Our target is the Bro-N domain-containing protein from Xenorhabdus.

Here is its sequence: MTSIAISKTNNTKQLTFRSTVFNPVSHANKVWFTAVELAKALGYKKSDAVNQIYERNSDEFTPAMTETLKLSVSEKSKGYEDNLQKTVRIFSLRGAHLVAMFSKTSVAKEFRKWVLDILDREIEKGGNIDLSSELRNANALYKNLMHLKDAWDTLNPHLSVLTPDIAHAFNGAFSNVSGPVLALKNGLERKASY

And here is the minibinder we start from: DDDDNVDYSQMPEDDFNLAIGVAELALLFFATTMSLVKELSKSDDPEVQAHVKAIKDEVDLEKLYRRIERFYRQLMKRFQ

In silico complex, binder last:
């Protein structure tokens, strides 16, 4: 049984392969690795090695395997001189496995097994459970918003007479949060149905 | 089965901030309304008294406040 270490730090879960510690990007409720992290884990000396592998084989990657993401450089990067945001390519677990299929380094076989072990564990934990967990969270938030809205609908006729300026301010505030909450819930429901 | 069993520790940051915002707005609203009802209950104006009575009869503000307070505490566990 391959040992897998997962830790929570600043909304990210750490994974370790040999001496390489990953700080996976949480995006679309999935674990993603950066191209630089993958290059290091696969034993490449050049940090752009994985990007080159991707470019030569891009026709085999689906949108679910790799994306380009903009990240803030405020995280102690020496790149303050160049730009405020960096564009990075990230790979899902499936994308990382496919990169390793094209890799000729001596550790690539072990890395592929390690990724497959993680995928099996994520399936056993229910990778859909993470999406199901996010849907439960959105439904809980929506339910509490609906309690608030029901109370507001009942109270508004009275508050509008008793204290119209306060009622007007709360009406605006409730309008500002209702749309984003509903959009979140509906968006997650669509994703769960795939 | 209950809102009390929901774990928000892995909620995406933007969604979590929205949830915090909703909870804080709700707490402010119910606390403000309870304070207003308490103050307006002292009024001699019969029309004000009628509205205050309707609020008290139609909405259990303390129960709603406690429900949102529970939701907020569940959200706050993420910062531990």
């Amino acid at each position: 049984m391959t040992s897998i270490a997962i830790s929570k730090t600043n909304n990210t879960k750490q994974l370790t392969f040999r001496s390489t510690v990953f700080n996976p990007v949480s995006h679309a409720n999935k674990v993603w690795f950066t191209a630089v992290e993958l290059a290091k884990a696969l034993g490449y000396k050049k940090s752009d090695a994985v990007n080159q592998i991707y470019e030569r084989n891009s026709d085999e990657f689906t949108p679910a395997m790799t994306e380009t993401l903009k990240l803030s450089v405020s995280e102690k990067s020496k790149g303050y001189e160049d730009n405020l945001q960096k564009t990075v390519r990230i790979f899902s677990l499936r994308g990382a496995h496919l990169v390793a299929m094209f890799s000729k380094t001596s550790v690539a076989k072990e890395f592929r097994k390690w990724v497959l072990d993680i995928l099996d564990r994520e399936i056993e934990k229910g990778g859909n459970i993470d999406l199901s967990s996010e849907l439960r969270n959105a439904n809980a938030l929506y339910k509490n918003l609906m309690h608030l809205k029901d109370a507001w609908d009942t109270l508004n006729p009275h508050l509008s007479v008793l204290t119209p300026d306060i009622a007007h301010a709360f009406n605006g505030a409730f309008s500002n949060v209702s749309g984003p909450v509903l959009a979140l819930k509906n968006g997650l429901e669509r994703k769960a149905s795939y | 089965d209950d809102d009390d069993n929901v774990d928000y520790s892995q909620m995406p940051e933007d969604d979590f901030n929205l949830a915090i915002g909703v909870a804080e707005l709700a707490l402010l609203f119910f606390a403000t309304t309870m304070s207003l009802v308490k103050e307006l209950s002292k009024s001699d104006d019969p029309e004000v008294q009628a509205h205050v009575k309707a609020i008290k009869d139609e909405v259990d503000l303390e129960k709603l406040y406690r429900r949102i307070e529970r939701f907020y505490r569940q959200l706050m566990k993420r910062f531990q």

Every structure and outcome that follows is a computed prediction, plausible but untested by experiment.

Let's begin with a trial that makes two substitutions in the binder, D7E in a loop and L40F in helix 1. Once they are introduced, the predicted interaction with the target strengthens. Position 7 only grazes the target's N137, whether it holds aspartate or glutamate. Position 40 rests against the target's L162 both before and after. An aromatic ring may cover that leucine more fully, but the substitutions arrive together, so we can't credit either alone. We carry both forward as the running best.

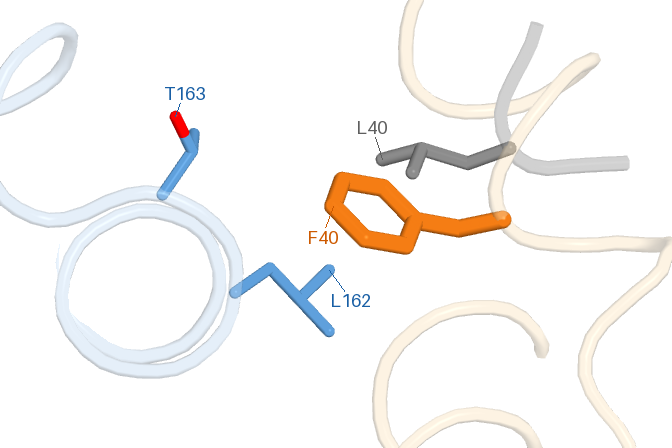
Here is L40F beside the target's L162 and T163, with the old side chain in gray, the new one in orange and target residues in blue. Here and below, any dashes link polar atoms that lie close in one sampled model; the discussion ignores those that don't recur across predictions.

Next we examine A54K, in helix 2, and predicted binding is about level with the running best. The lysine leans on the target's H158, as the alanine does. Elsewhere, the binder's D3 loses its salt bridge to the target's K143, and the binder's E58 loses its hydrogen bond to H158. That these can go at little cost suggests they contribute little. We keep the alanine.

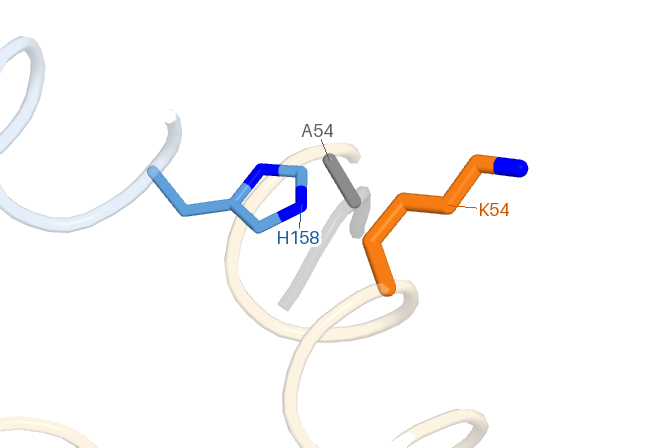
This is A54K next to the target's H158.

Now take L18W, in helix 1. Predicted affinity drops sharply. The leucine nestles among the target's L141, P180 and V181, whereas the tryptophan keeps P180 and V181 but loses L141. Other contacts go too: the binder's D3, M11 and L28 part from the target's K143, N137 and F170, respectively. Both side chains are hydrophobic, so the likely trouble is shape, with the bulky indole fitting poorly and disturbing the interface around it. L18 stays.

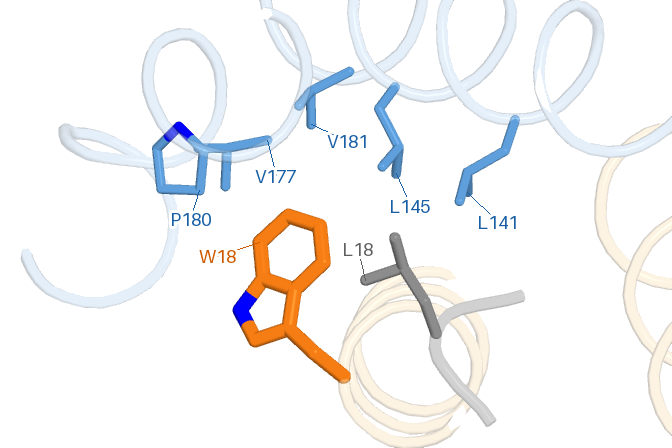
We see L18W with the target's L141, L145, V177, P180 and V181.

The next trial pairs D3V, in the opening loop, with L18A, and the computed verdict is much weaker binding than the running best. Beforehand, D3 pairs with the target's K143, and L18 touches the target's L141, P180 and V181. Afterward, the binder can't be placed reliably, so we have no new contacts to read. Valine can't form a salt bridge, and alanine offers much less nonpolar surface. We can't separate the two effects, though this and the tryptophan result both fit a site suited to something of leucine's size. Neither substitution is kept.

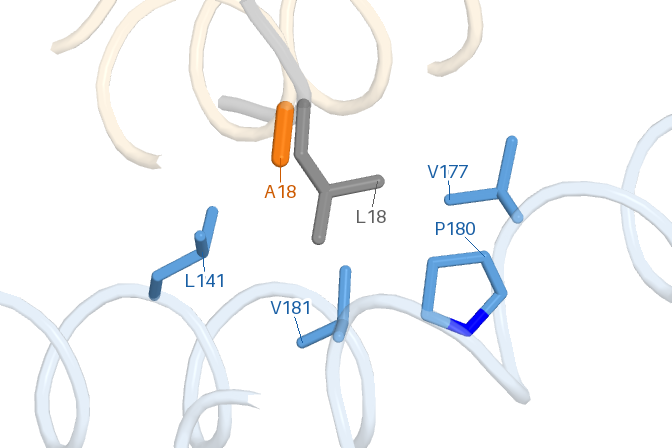
Here L18A appears with the target's L141, V177, P180 and V181.

Further along helix 1, once L25I is introduced, the modelled interaction weakens. The leucine reaches the target's F170, A173, F174 and V177, while the isoleucine holds on to just A173 and F174. These side chains have the same atoms, but isoleucine branches closer to the backbone, which probably keeps it from spanning as much of this hydrophobic patch. We stay with leucine.

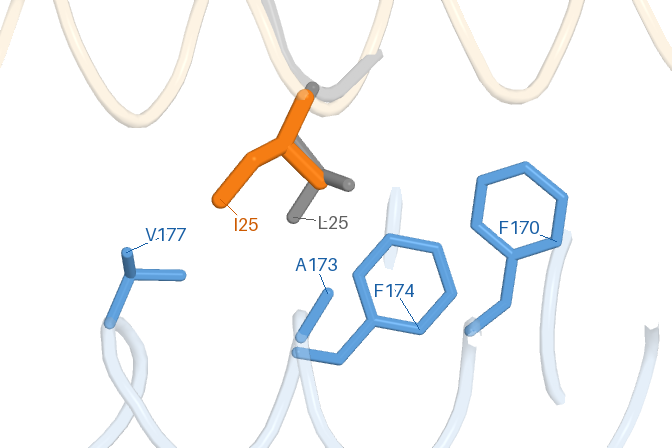
This view shows L25I and the target's F170, A173, F174 and V177.

We turn to D15E together with F29R, both in helix 1, and the result is a large predicted loss against the running best. D15 lies against the target's L184. F29 sits in a nonpolar cluster made of the target's L148, W152, L155, L159, F170 and F174. The variant yields no trustworthy bound arrangement. Burying a charged arginine in that cluster should be costly, so it is the likelier culprit, although the trial doesn't isolate it from the milder D15E. We leave both behind.

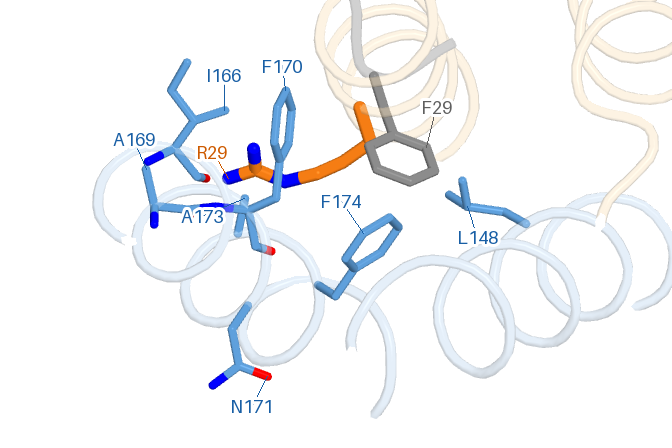
With the variant laid onto the earlier design's pose, F29R is shown among the target's L148, I166, A169, F170, N171, A173 and F174.

For A26G, still in helix 1, predicted affinity goes up. The alanine presses on the target's L148, and the glycine hardly reaches it. The binder's F29 also loses touch with L148, and the binder's I68 with the target's N144. Glycine usually destabilizes a helix, and these lost contacts don't explain a gain. Perhaps removing the methyl group lets the helices settle more comfortably, but that is a guess. A26G joins the running best.

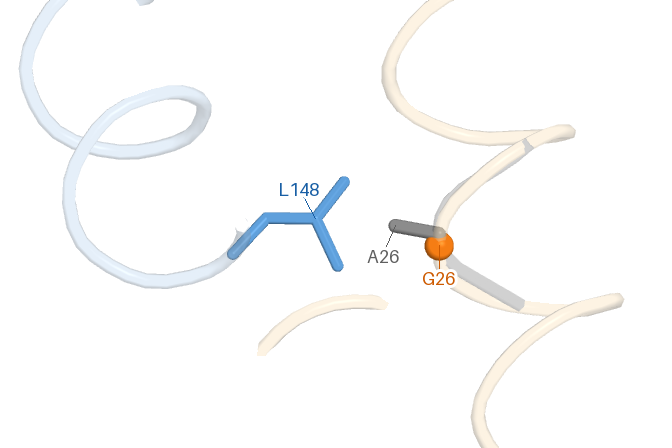
Here is A26G beside the target's L148.

The next substitution is L28I, also in helix 1, and the call on predicted binding is essentially no change. Either side chain lies against the target's F170. Compare the same swap at position 25: there it gives up part of a broad patch, while here it preserves the contact, which may be why it is tolerated. The running best keeps L28.

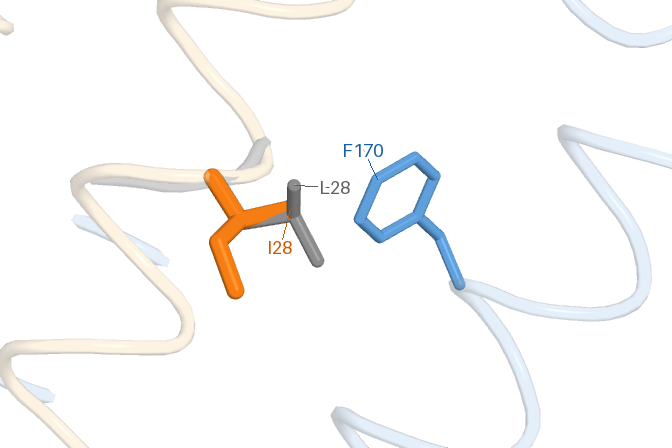
We see L28I next to the target's F170.

Back at position 25, introducing L25A weakens the predicted interaction. Where leucine meets the target's F170, A173, F174 and V177, alanine makes no lasting contact with the target. A methyl group is presumably too short to bridge the gap, which agrees with what isoleucine suggests about reach. We don't take it forward.

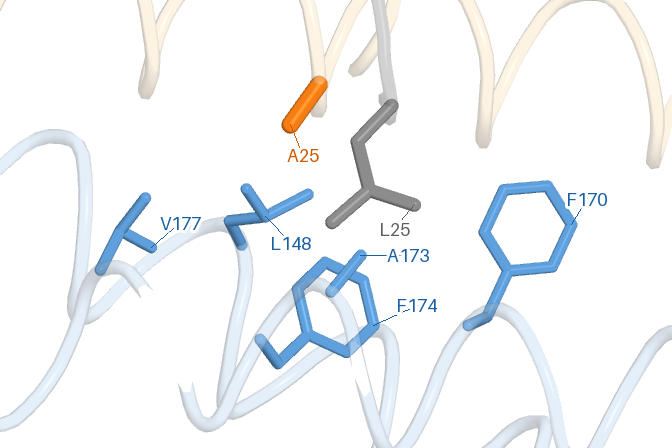
This is L25A with the target's L148, F170, A173, F174 and V177.

When we examine L25F at the same position, computed binding is on a par with the running best. The ring keeps the target's A173, F174 and V177 but not F170. Around it, contacts are traded. The binder's D2 gains a salt bridge to the target's K143, and its T33 meets the target's L155, while the binder's V22, L28 and F29 lose the target's L145, F170 and L159, respectively. Phenylalanine seems to have enough reach to stand in for leucine, with no net advantage, so leucine remains.

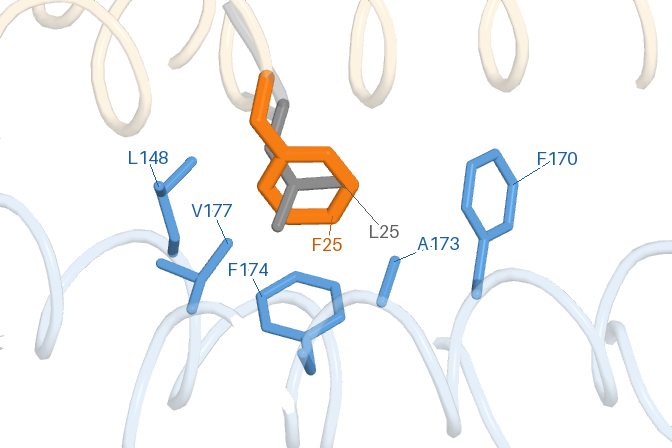
Here L25F is drawn with the target's L148, F170, A173, F174 and V177.

Now consider F30L, in helix 1. Predicted affinity rises. The phenylalanine touches the target's L148 and A151, and the leucine touches only L148. But look at the neighbors: the binder's F29 and V59 now reach A151, and its L64 reaches the target's H147, although F29 gives up the target's L155 and L159. A reasonable reading is that the smaller side chain makes room for other parts of the binder to close in. We add F30L to the running best.

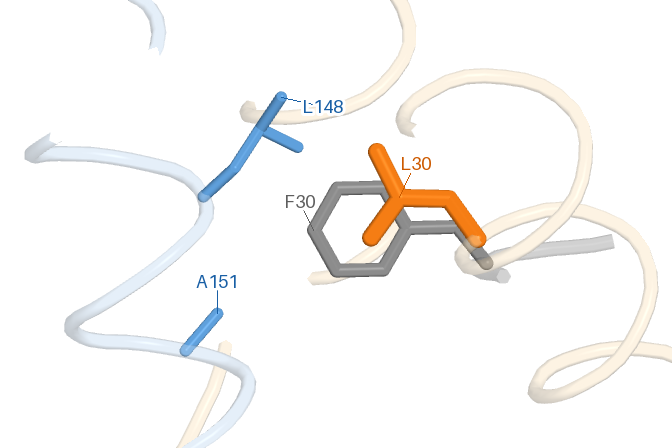
This view shows F30L beside the target's L148 and A151.

Over in helix 2, the substitution is E58Y, and the prediction is roughly unchanged binding. The glutamate rests on the target's T154 and hydrogen-bonds to the target's H158. Tyrosine keeps the T154 contact and loses the hydrogen bond. As with A54K, that bond appears dispensable. We keep the glutamate.

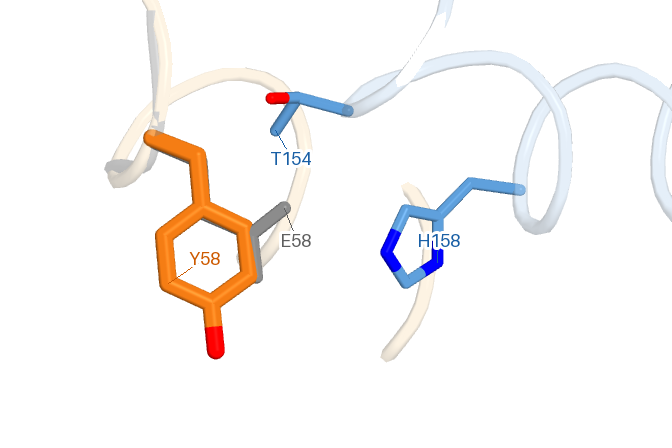
With the old binder laid onto the new pose, E58Y is shown by the target's T154 and H158.

Once E58R is introduced instead, the modelled interaction holds about steady. Arginine also lies against the target's T154 without bonding to H158. Since acidic, aromatic and basic side chains all fare alike, charge seems to matter little here, and each has enough carbon to lean on the threonine. The running best is unchanged.

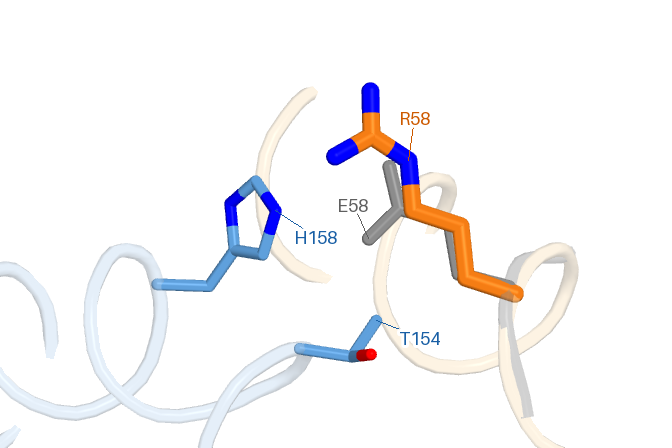
Here is E58R with the target's T154 and H158.

We look next at D1S with Q10G, both in the opening loop, and find predicted binding comparable to the running best. D1 forms a salt bridge with the target's K143, whereas serine has no persistent partner. Position 10 makes no stable target contact either way. A salt bridge at the tip of a chain is often worth little, because the chain moves and water competes for the charges, and that may be the case here. Neither substitution goes forward.

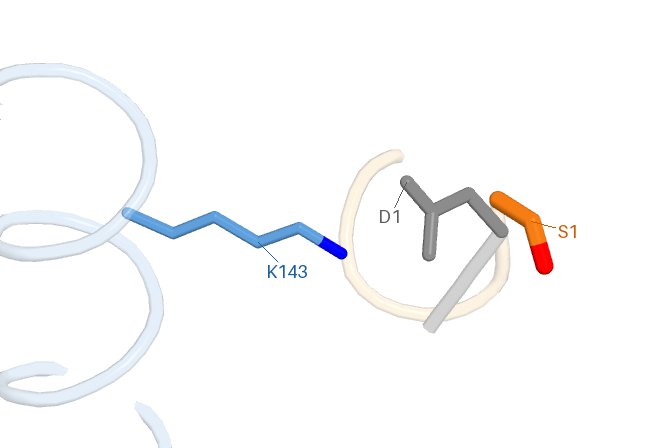
We see D1S and the target's K143.

Now combine M11Q, in that loop, with H51F, in helix 2. Predicted affinity goes down. M11 touches the target's N137, and the glutamine finds no steady contact. H51 hydrogen-bonds to the target's H158 and lies against H158, V161 and L162. Phenylalanine can't make that bond, and it sits against the target's H158, L159 and L162 instead. The whole binder shifts, and its V6 and Y8 come away from N137, with V6 also leaving the target's A140. The histidine may help set the binder's position, or the methionine may hold the loop down; this trial can't tell us which. Both original residues stay.

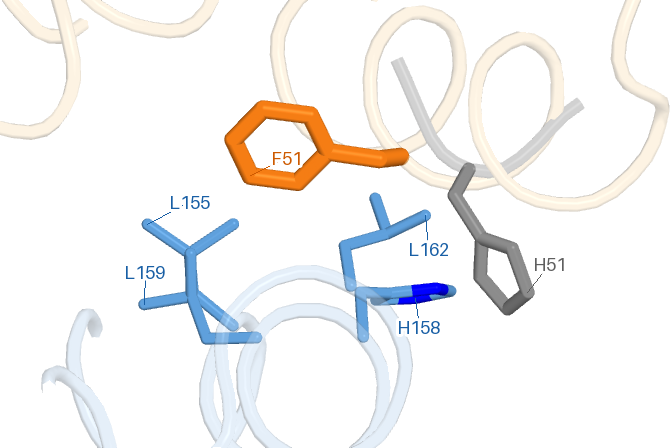
With the old binder laid onto the new pose, H51F appears with the target's L155, H158, L159 and L162.

For L64N, in helix 3, the computed verdict is about the same binding as the running best. The leucine sits against the target's H147 and L148, while the asparagine only brushes the target's H147 and A151. You might expect a penalty for losing nonpolar contact, and the contacts don't tell us why none appears. We retain L64.

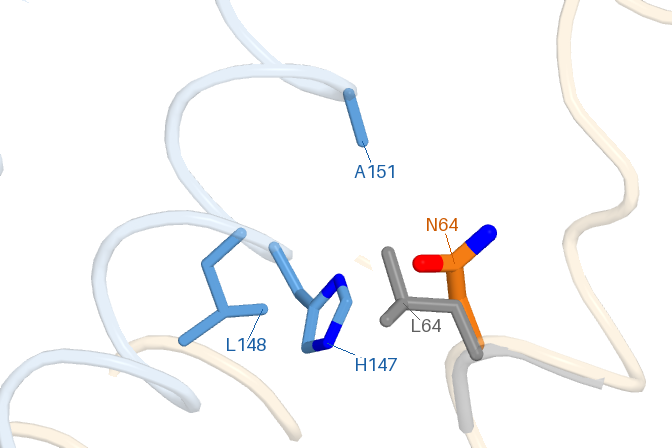
This is L64N near the target's H147, L148 and A151.

Returning to the opening loop, once Y8F is introduced, the predicted interaction stays much as it is. Tyrosine touches the target's N137 and A140, and phenylalanine keeps only N137. Apparently neither the hydroxyl group nor the A140 contact adds much. The running best keeps its tyrosine.

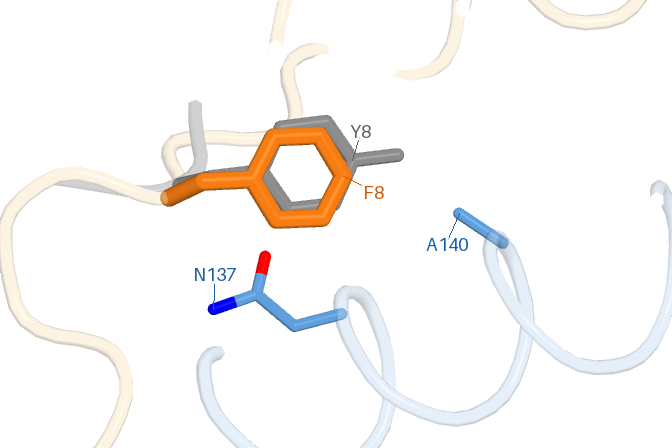
Here is Y8F beside the target's N137 and A140.

So the best design overall is the one we reach with F30L, which also carries D7E, A26G and L40F. It is predicted to bind far better than the starting design, and its interface is modelled with confidence.

Here is its sequence: DDDDNVEYSQMPEDDFNLAIGVAELGLLFLATTMSLVKEFSKSDDPEVQAHVKAIKDEVDLEKLYRRIERFYRQLMKRFQ

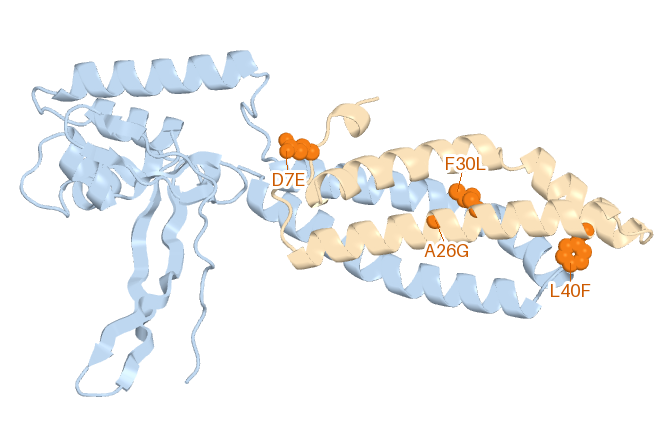
This is the whole final complex, with the target in pale blue, the binder in pale orange and the side chains that differ from the start as orange spheres.

What, then, does this target want from a binder? The predictions favor a well-fitted hydrophobic face along helix 1. At binder position 18, they favor leucine against the target's L141, P180 and V181. At position 25, they favor leucine or phenylalanine, with the reach to cover the target's A173, F174 and V177. At position 29, the best design keeps phenylalanine among the target's aromatic W152, F170 and F174. Near the target's L148, smaller side chains do better, with glycine at binder position 26 and leucine at 30.

Around the target's H158 and L162, the favored design has phenylalanine at binder position 40 and a hydrogen-bonding histidine at 51, though the evidence for each comes from paired substitutions. Binder positions 1, 8, 10, 28, 54, 58 and 64 accept the alternatives tried with little predicted effect.

As for what to avoid, the predictions argue against tryptophan at binder position 18, and against alanine or isoleucine at 25. With less certainty about the cause, they also argue against alanine at 18 and a buried charge at 29. Across these trials, predicted binding seems to depend much more on the size and shape of the nonpolar side chains at the center than on the salt bridges at the edge.